# A helical minibinder against a carboxypeptidase regulatory-like domain

Our target is a carboxypeptidase regulatory-like domain-containing protein from Pirellulaceae, possibly just one domain of it. The site is a patch of strands and the loops beside them.

Here is the target: MFLLLAVGLFAGCMGGAGDRPDTGKVTGVVTLDGSPLEGATVMFQPTEGRPSAGETDSSGKYVLMYSVDVEGAKVGQHTVTISKENQKFDGDGELTSSKETVPSKYNQKTELSEEVASGENTIDFPLTSK

And here is our 65-residue starting binder: SKKLKKLKKKIAIFLRLFNRMANKAANAGEDGGDKRRQYIRYAMDIMEDLREALVEYLKELEKEQ

In silico complex, binder last:
């Protein structure tokens, strides 16, 4: 009756109760050619807002951090990059090179796009070197 | 210590996020003023997270002395 219309309109117009963004927890596993990719940075960049990132462990597992106290990423569409730079140093300890070891289609020219839902998200990245 | 290792990983992650936003701000064109301001704001938010992580790191170091 009137309750259904009024509740629907106000719920749609009132918005959220707090100022914090809606986030979903994101975890997953990154492999390269079937092997766990350790020490890689996984970054989720939302359409609008600050990015989230995590680093893969020895089993290739990552957990995204949105802020120092909040795990996850903003709910919504994200462009994803995955990178792992190898650094080389000379005999004097000077950095002589920093080479990206993950194919550019997963970082500088990323083709990865993912949607983050509220709650928990498990998102795996089975990457290939070809 | 285990807590120090976790804090070092957080600091490294937020440094990478900060650098990404700072580079986007630096590379924004003259007509991208609104986007430049957004990237700067995101970088400032990440810098606050870095500050908090560094404060925790220093406190944890002092406990080991």
């Amino acid at each position: 009756m009137f309750l259904l219309l009024a509740v629907g309109l106000f719920a749609g117009c009132m918005g959220g109760a707090g100022d914090r963004p809606d986030t979903g927890k994101v975890t997953g596993v990154v492999t390269l050619d079937g092997s766990p990719l350790e020490g890689a940075t996984v970054m989720f960049q939302p359409t609008e807002g600050r990015p989230s990132a995590g680093e893969t462990d020895s089993s290739g597992k990552y957990v995204l951090m949105y802020s120092v106290d909040v795990e996850g990423a903003k709910v919504g569409q994200h462009t994803v990059t995955i990178s792992k730079e190898n650094q080389k140093f000379d005999g004097d300890g000077e950095l002589t090179s920093s080479k990206e070891t993950v194919p550019s289609k997963y970082n500088q020219k990323t083709e990865l796009s993912e949607e983050v839902a509220s709650g928990e998200n498990t998102i795996d990245f089975p990457l290939t070197s070809k | 210590s285990k807590k120090l290792k976790k804090l070092k990983k957080k600091i490294a992650i937020f440094l990478r996020l900060f650098n990404r936003m700072a580079n986007k701000a630096a590379n924004a064109g003259e007509d991208g003023g609104d986007k430049r301001r957004q990237y700067i704001r995101y970088a400032m938010d990440i810098m606050e997270d870095l500050r908090e992580a560094l404060v925790e790191y220093l406190k944890e170091l002092e406990k080991e002395q």

The target's strands present Thr41, Met43, Ala53 and Gly54, next to the acidic Glu55. One loop carries Gly49, Arg50 and Pro51, and another carries Tyr66, Ser67 and Val68. The binder's first helix lies across the strands and reaches the loops, while its second runs along the loops.

Whenever we say that binding rises, falls or holds steady, that is a computed estimate, and the structures too are modelled rather than measured. Each design is made from the best design so far and compared with it.

## The strands and the Arg50 loop

We begin with L17N/Y42R. Leu17, on the first helix, nestles among the target's Met43, Pro51, Ser52 and Ala53. Tyr42, on the second, lies against target Gly49 and Arg50 and hydrogen-bonds to the Gly49 backbone. Predicted affinity falls steeply, and the binder has no reliable placement. Probably asparagine is too polar for that patch, or Arg50 repels the new arginine, or both.

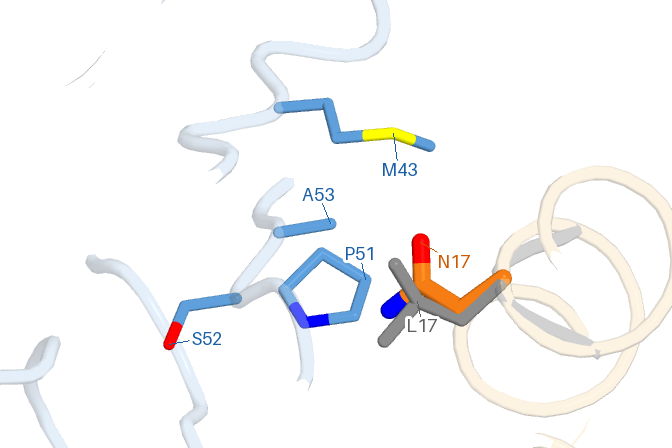
L17N laid onto the earlier pose, with the old side chain gray, the new one orange, and target Met43, Pro51, Ser52 and Ala53 blue. Each close-up shows one of several predicted models, with close polar atoms joined by dashes; the text counts only contacts that most of the models share.

Now take F14L/Y42L/A53W. Besides the tyrosine, this replaces Phe14, which rests on target Ser67 and Val68, and the binder's own Ala53, which grazes Val68. It is a much poorer predicted binder, with no dependable model of the complex. Leucines may cover the loops less well than rings do, and tryptophan may crowd Val68.

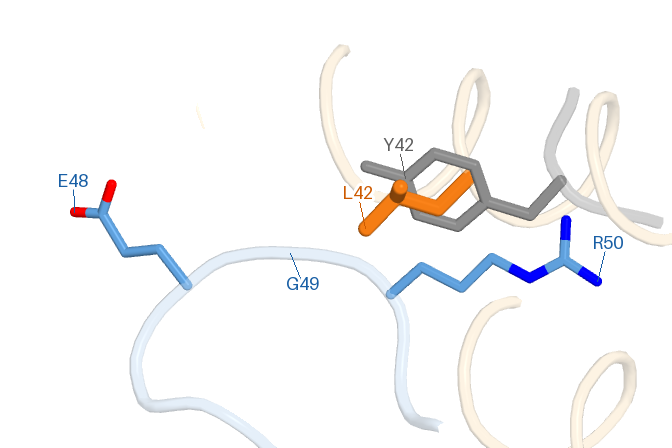
Y42L beside target Glu48, Gly49 and Arg50.

In I13Y/Y42E, Tyr42 changes along with Ile13, which sits over target Ala53 and Gly54. Predicted binding is greatly reduced, and the new contacts are uncertain. Glutamate might seem a natural partner for Arg50, but the lost ring, or extra bulk against the strand, could outweigh that attraction.

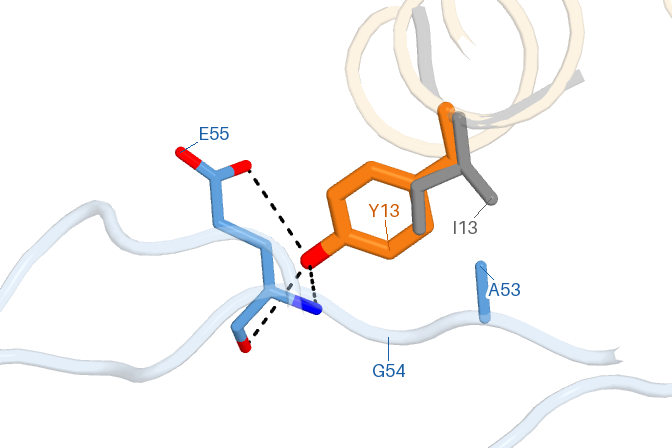
I13Y over target Ala53, Gly54 and Glu55.

What about L17Y/E52N/A53V? Leu17 occupies the patch around target Pro51, while binder Glu52 and Ala53 border target Val68, with Glu52 also near the like-charged Asp69. The combination is expected to hurt badly, and no convincing pose emerges. Tyrosine may be too large for the leucine's place, though we cannot separate the edits.

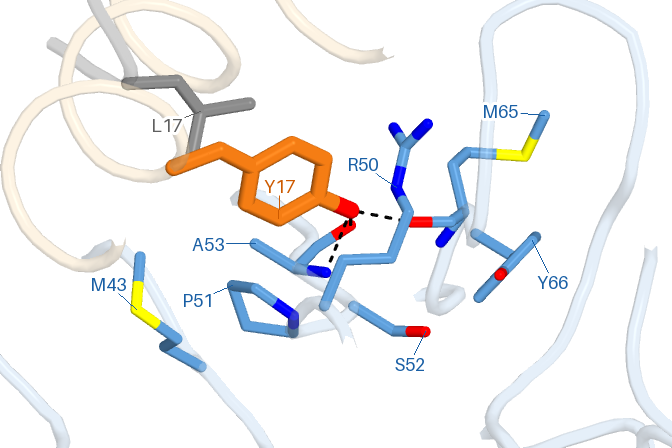
L17Y among target residues including Met43, Pro51, Ala53 and Met65.

## Around Arg50 and Glu55

Next is L15K/D45E/E56L. Binder Leu15 and Glu56 have no lasting contact with the target, and Asp45, on the second helix, only brushes Arg50. Predicted binding is improved, and we carry all three edits forward. Glu45 still only brushes Arg50, but binder Arg16 gains a salt bridge to target Glu55. That indirect change may explain the gain, though no single edit can claim it.

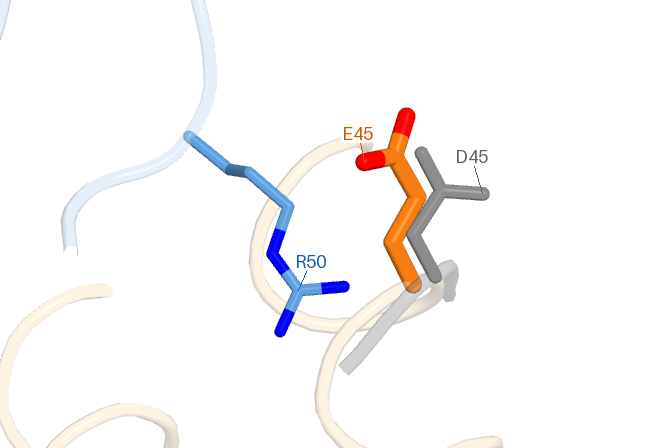
D45E near target Arg50.

R16N/Y42Q replaces that bridging arginine, which also leans on target Thr41, and the tyrosine on the Arg50 loop. Predicted affinity falls. Gln42 keeps the tyrosine's loop contacts, Asn16 hydrogen-bonds to Thr41, and binder Arg20 gains a hydrogen bond to target Ser83. These apparently do not make up for losing the Glu55 bridge, the ring, or both.

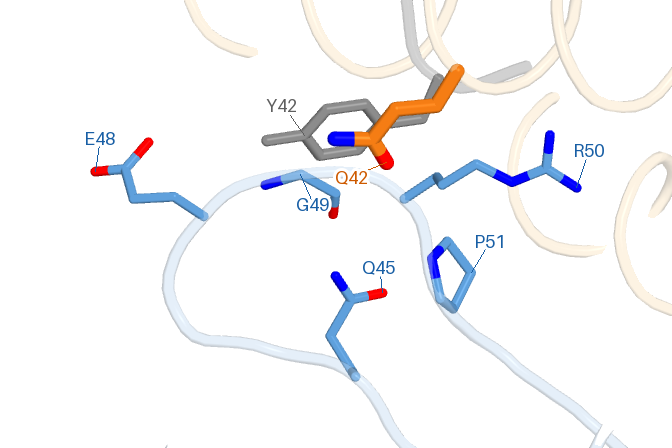
Y42Q with target Gln45, Gly49, Arg50 and Pro51.

With Y42S/E45R, we change the same tyrosine and binder Glu45, at the fringe of target Arg50. The result is a far poorer predicted binder. Both new side chains merely skim the loop, and the hydrogen bonds to the target backbone at Gly49 and Val68 that came from binder Tyr42 and Asp49 disappear. Serine is probably too short, and arginine brings like charges together.

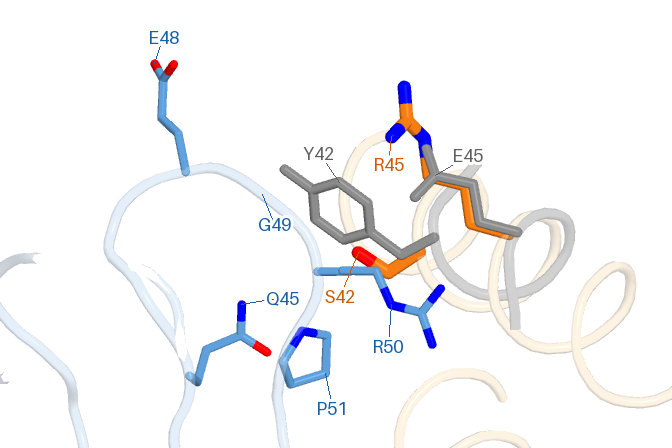
Y42S/E45R facing target Gly49, Arg50 and Pro51.

L17E/E45Q alters the leucine between target Met43 and Pro51 and the glutamate near Arg50. Predicted binding is sharply reduced, leaving no trustworthy pose. Burying a charge against nonpolar side chains is costly, which makes Glu17 the likelier cause.

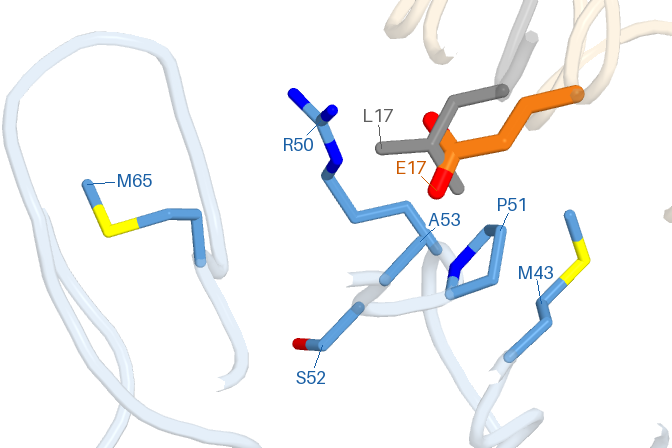
L17E amid target Met43, Pro51, Ser52 and Ala53.

## Between the two loops

Consider Q38R/D49Q, both on the second helix. Gln38 has no regular target partner. Asp49 forms a salt bridge with target Arg50, touches Ser67 and hydrogen-bonds to the Val68 backbone. Predicted affinity rises, making this the best design so far. Gln49 keeps the Ser67 and Val68 contacts, while binder Glu45 takes over the bridge. Plausibly, each loop now has a partner suited to it.

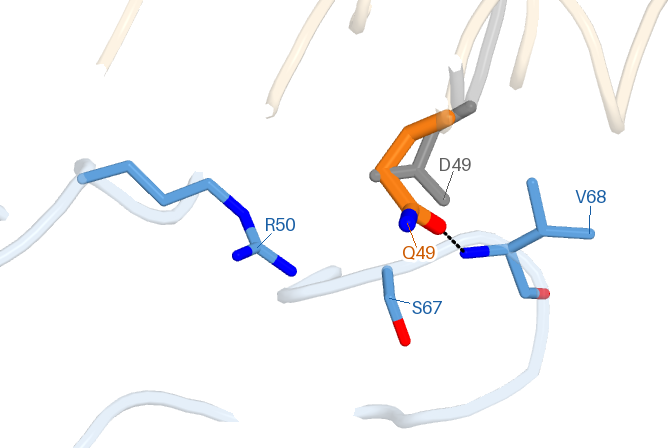
D49Q between target Arg50, Ser67 and Val68.

D34K/Q49D changes binder Asp34, which makes no steady contact, and returns Gln49, on the Val68 loop, to aspartate. This pair is expected to hurt considerably. Asp49 reclaims target Arg50, Glu45 loses its bridge, and position 49 no longer hydrogen-bonds to Val68. That supports a preference for glutamine here, although Lys34 may contribute.

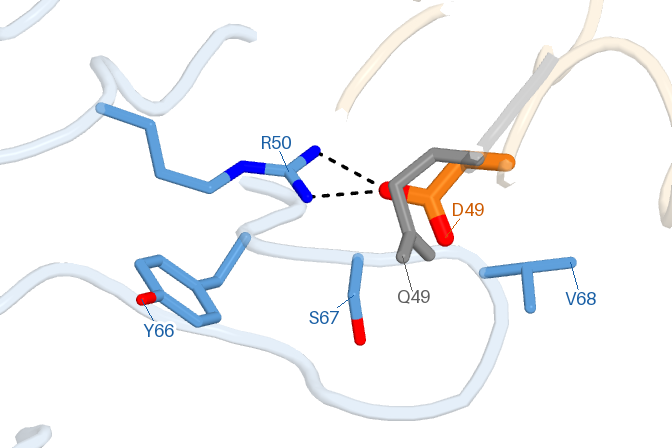
Q49D with target Arg50, Tyr66, Ser67 and Val68.

K10E/Y42D/Q49I replaces residues that hydrogen-bond to the target backbone: Lys10 and Gln49 at Val68, and Tyr42 at Gly49. Predicted affinity falls a long way. Those bonds vanish, and Asp42 and Ile49 simply rest against Arg50. Glu10 bonds to the backbone of target Asp69 but sits near its negative charge. A new bridge from binder Lys6 to Asp69 seems too little compensation.

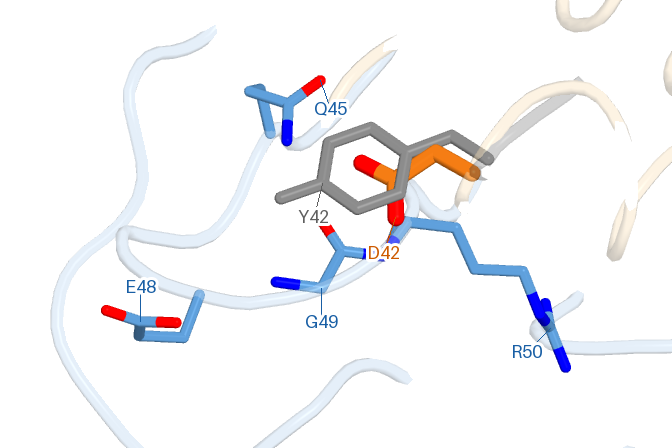
Y42D near target Gln45, Glu48, Gly49 and Arg50.

In E45R/I46V, we edit the glutamate bridging to target Arg50 and its neighbour Ile46, which lies against Arg50 and Pro51. Predicted binding is much reduced, and the binder cannot be placed with confidence. Turning attraction into repulsion is the likely problem, perhaps compounded by valine's shorter reach.

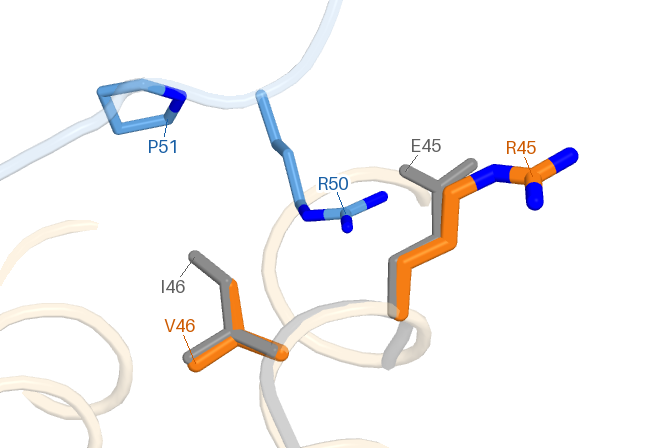
E45R/I46V laid onto the earlier pose, beside target Arg50 and Pro51.

## The nonpolar centre and its surroundings

K8L/K35L swaps a lysine on each helix for leucine, and neither lysine consistently touches the target. This is a much poorer predicted binder. The leucines make no steady contact either, yet binder Arg16 loses its bridge to target Glu55. The contacts do not explain how these edits have so large an effect.

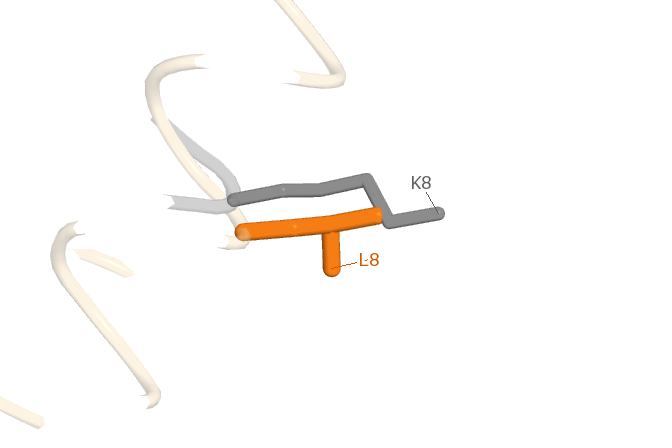
K8L, with no target residue close enough to draw.

F14M/Y42H/E45Y involves both loops: Phe14 now lies along target Tyr66, Ser67 and Val68, while Tyr42 and Glu45 hold Arg50. Predicted affinity drops sharply, with no reliable arrangement to inspect. Giving up the salt bridge while replacing both rings may loosen the hold on both loops at once.

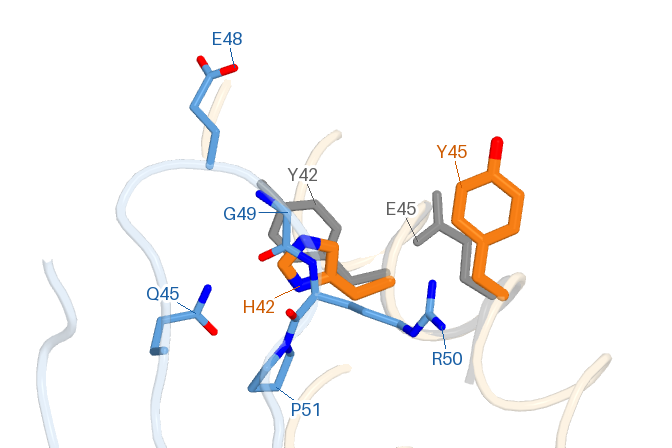
Y42H/E45Y laid onto the earlier pose, near target Gly49, Arg50 and Pro51.

Now L17I/R20S/Y42W. Leu17 touches target Met43, Pro51 and Ala53; Arg20 touches Met43 and hydrogen-bonds to Thr81 and Ser83; Tyr42 covers the Arg50 loop. Predicted binding is essentially unchanged, and we leave these edits behind. Ile17 keeps the leucine's partners, Ser20 keeps only Met43, and Trp42 preserves the tyrosine's contacts while adding target Gln45. Similar chemistry seems tolerated at 17 and 42, though gains and losses could be cancelling.

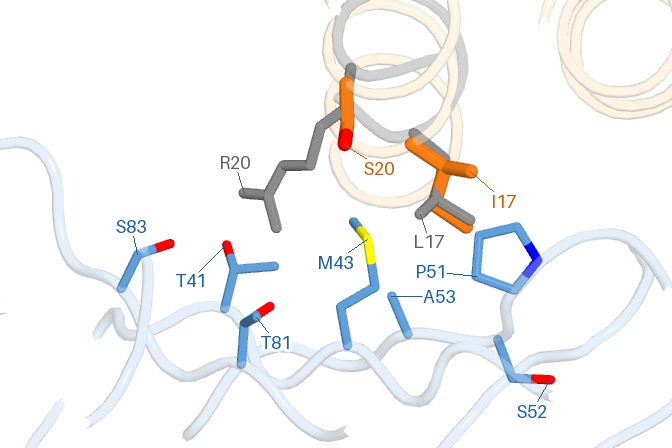
L17I/R20S with target Met43, Pro51, Ala53, Thr81 and Ser83.

F14W/M21V enlarges the ring on the Val68 loop and shortens Met21, a first-helix residue touching target Met43 and Pro51. Together they are expected to hurt a great deal. Trp14 keeps the same partners, while Val21 reaches only Pro51. Thinner packing or an awkward fit of the larger ring may be responsible, but the contact changes are modest for such a fall.

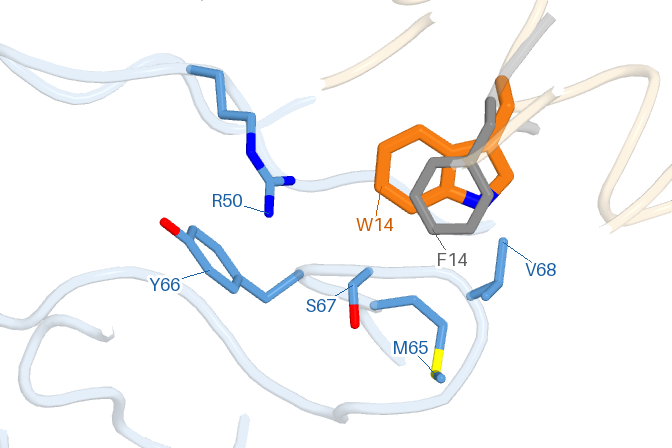
F14W against target Tyr66, Ser67 and Val68.

L17D/M21R/Y42S replaces the leucine and methionine over target Met43 and Pro51, plus the tyrosine at Gly49. Predicted binding is severely reduced, and the pose is unresolved. Presumably charges suit the nonpolar patch poorly, and serine covers little of the loop.

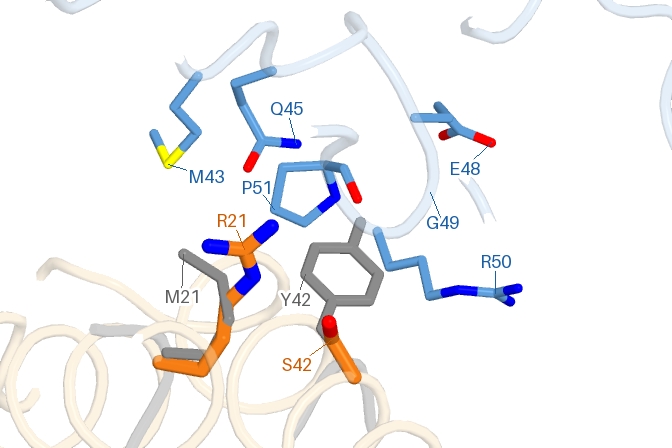
M21R/Y42S laid onto the earlier pose, with target Met43, Gly49, Arg50 and Pro51.

A12R/I46E changes Ala12, a first-helix residue without a steady partner, and Ile46, which rests on target Arg50 and Pro51. This is a better predicted binder, and we keep both edits. Arg12 forms a salt bridge with target Glu55, and Glu46 joins Glu45 in bridging to Arg50. Binder Lys9 also settles against Glu55, and Arg16 against Thr41. Matching charges probably helps, though either edit could dominate.

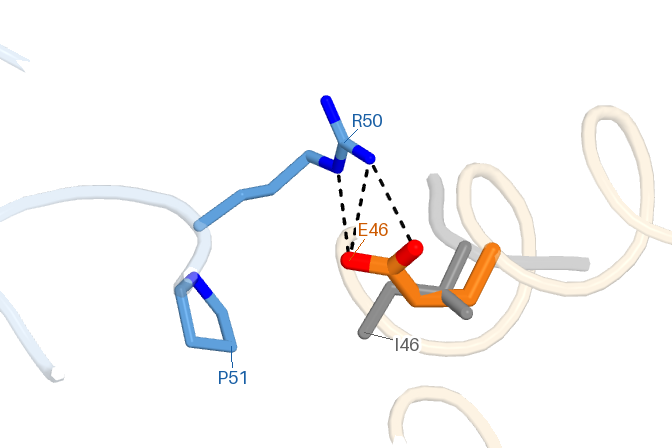
I46E beside target Arg50 and Pro51.

## The whole interface

That design is the best overall. It carries A12R/L15K/Q38R/D45E/I46E/D49Q/E56L, has a confidently modelled interface, and is a far better predicted binder than the start.

Its sequence is: SKKLKKLKKKIRIFKRLFNRMANKAANAGEDGGDKRRRYIRYAMEEMEQLREALVLYLKELEKEQ

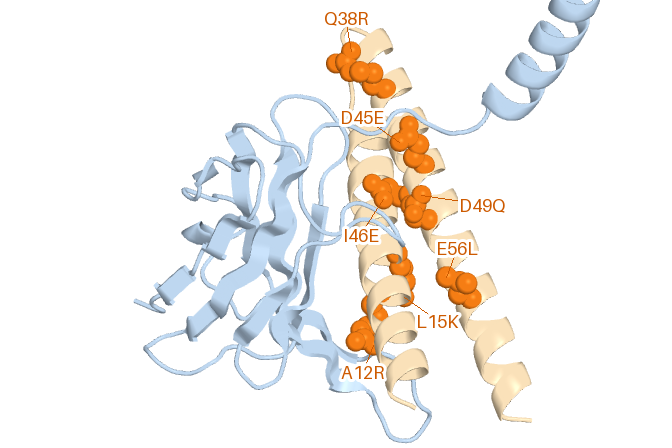
The final complex, with the target pale blue, the binder pale orange, and side chains that differ from the start as orange spheres.

So what does this target want? At the centre, the predictions favor fitted nonpolar side chains: binder Ile13 over target Ala53 and Gly54, Leu17 and Met21 on the patch around Pro51, and Phe14 along the Val68 loop. Binder position 42 suits a large aromatic that can hydrogen-bond to the Gly49 backbone. Isoleucine at 17 and tryptophan at 42 appear tolerable.

Around that centre, they favor complementary charges, with binder Arg12 and Arg16 facing target Glu55, and binder Glu45 and Glu46 facing target Arg50. The target's Val68 backbone is best served by hydrogen-bond donors, here Lys10 and Gln49.

Because every design combines edits, these preferences remain inferences. Still, the predictions argue against polar or bulky residues at binder position 17, small or charged ones at 42, and a positive charge at 45. They also warn against assuming that lysines outside the interface can be freely traded for leucines.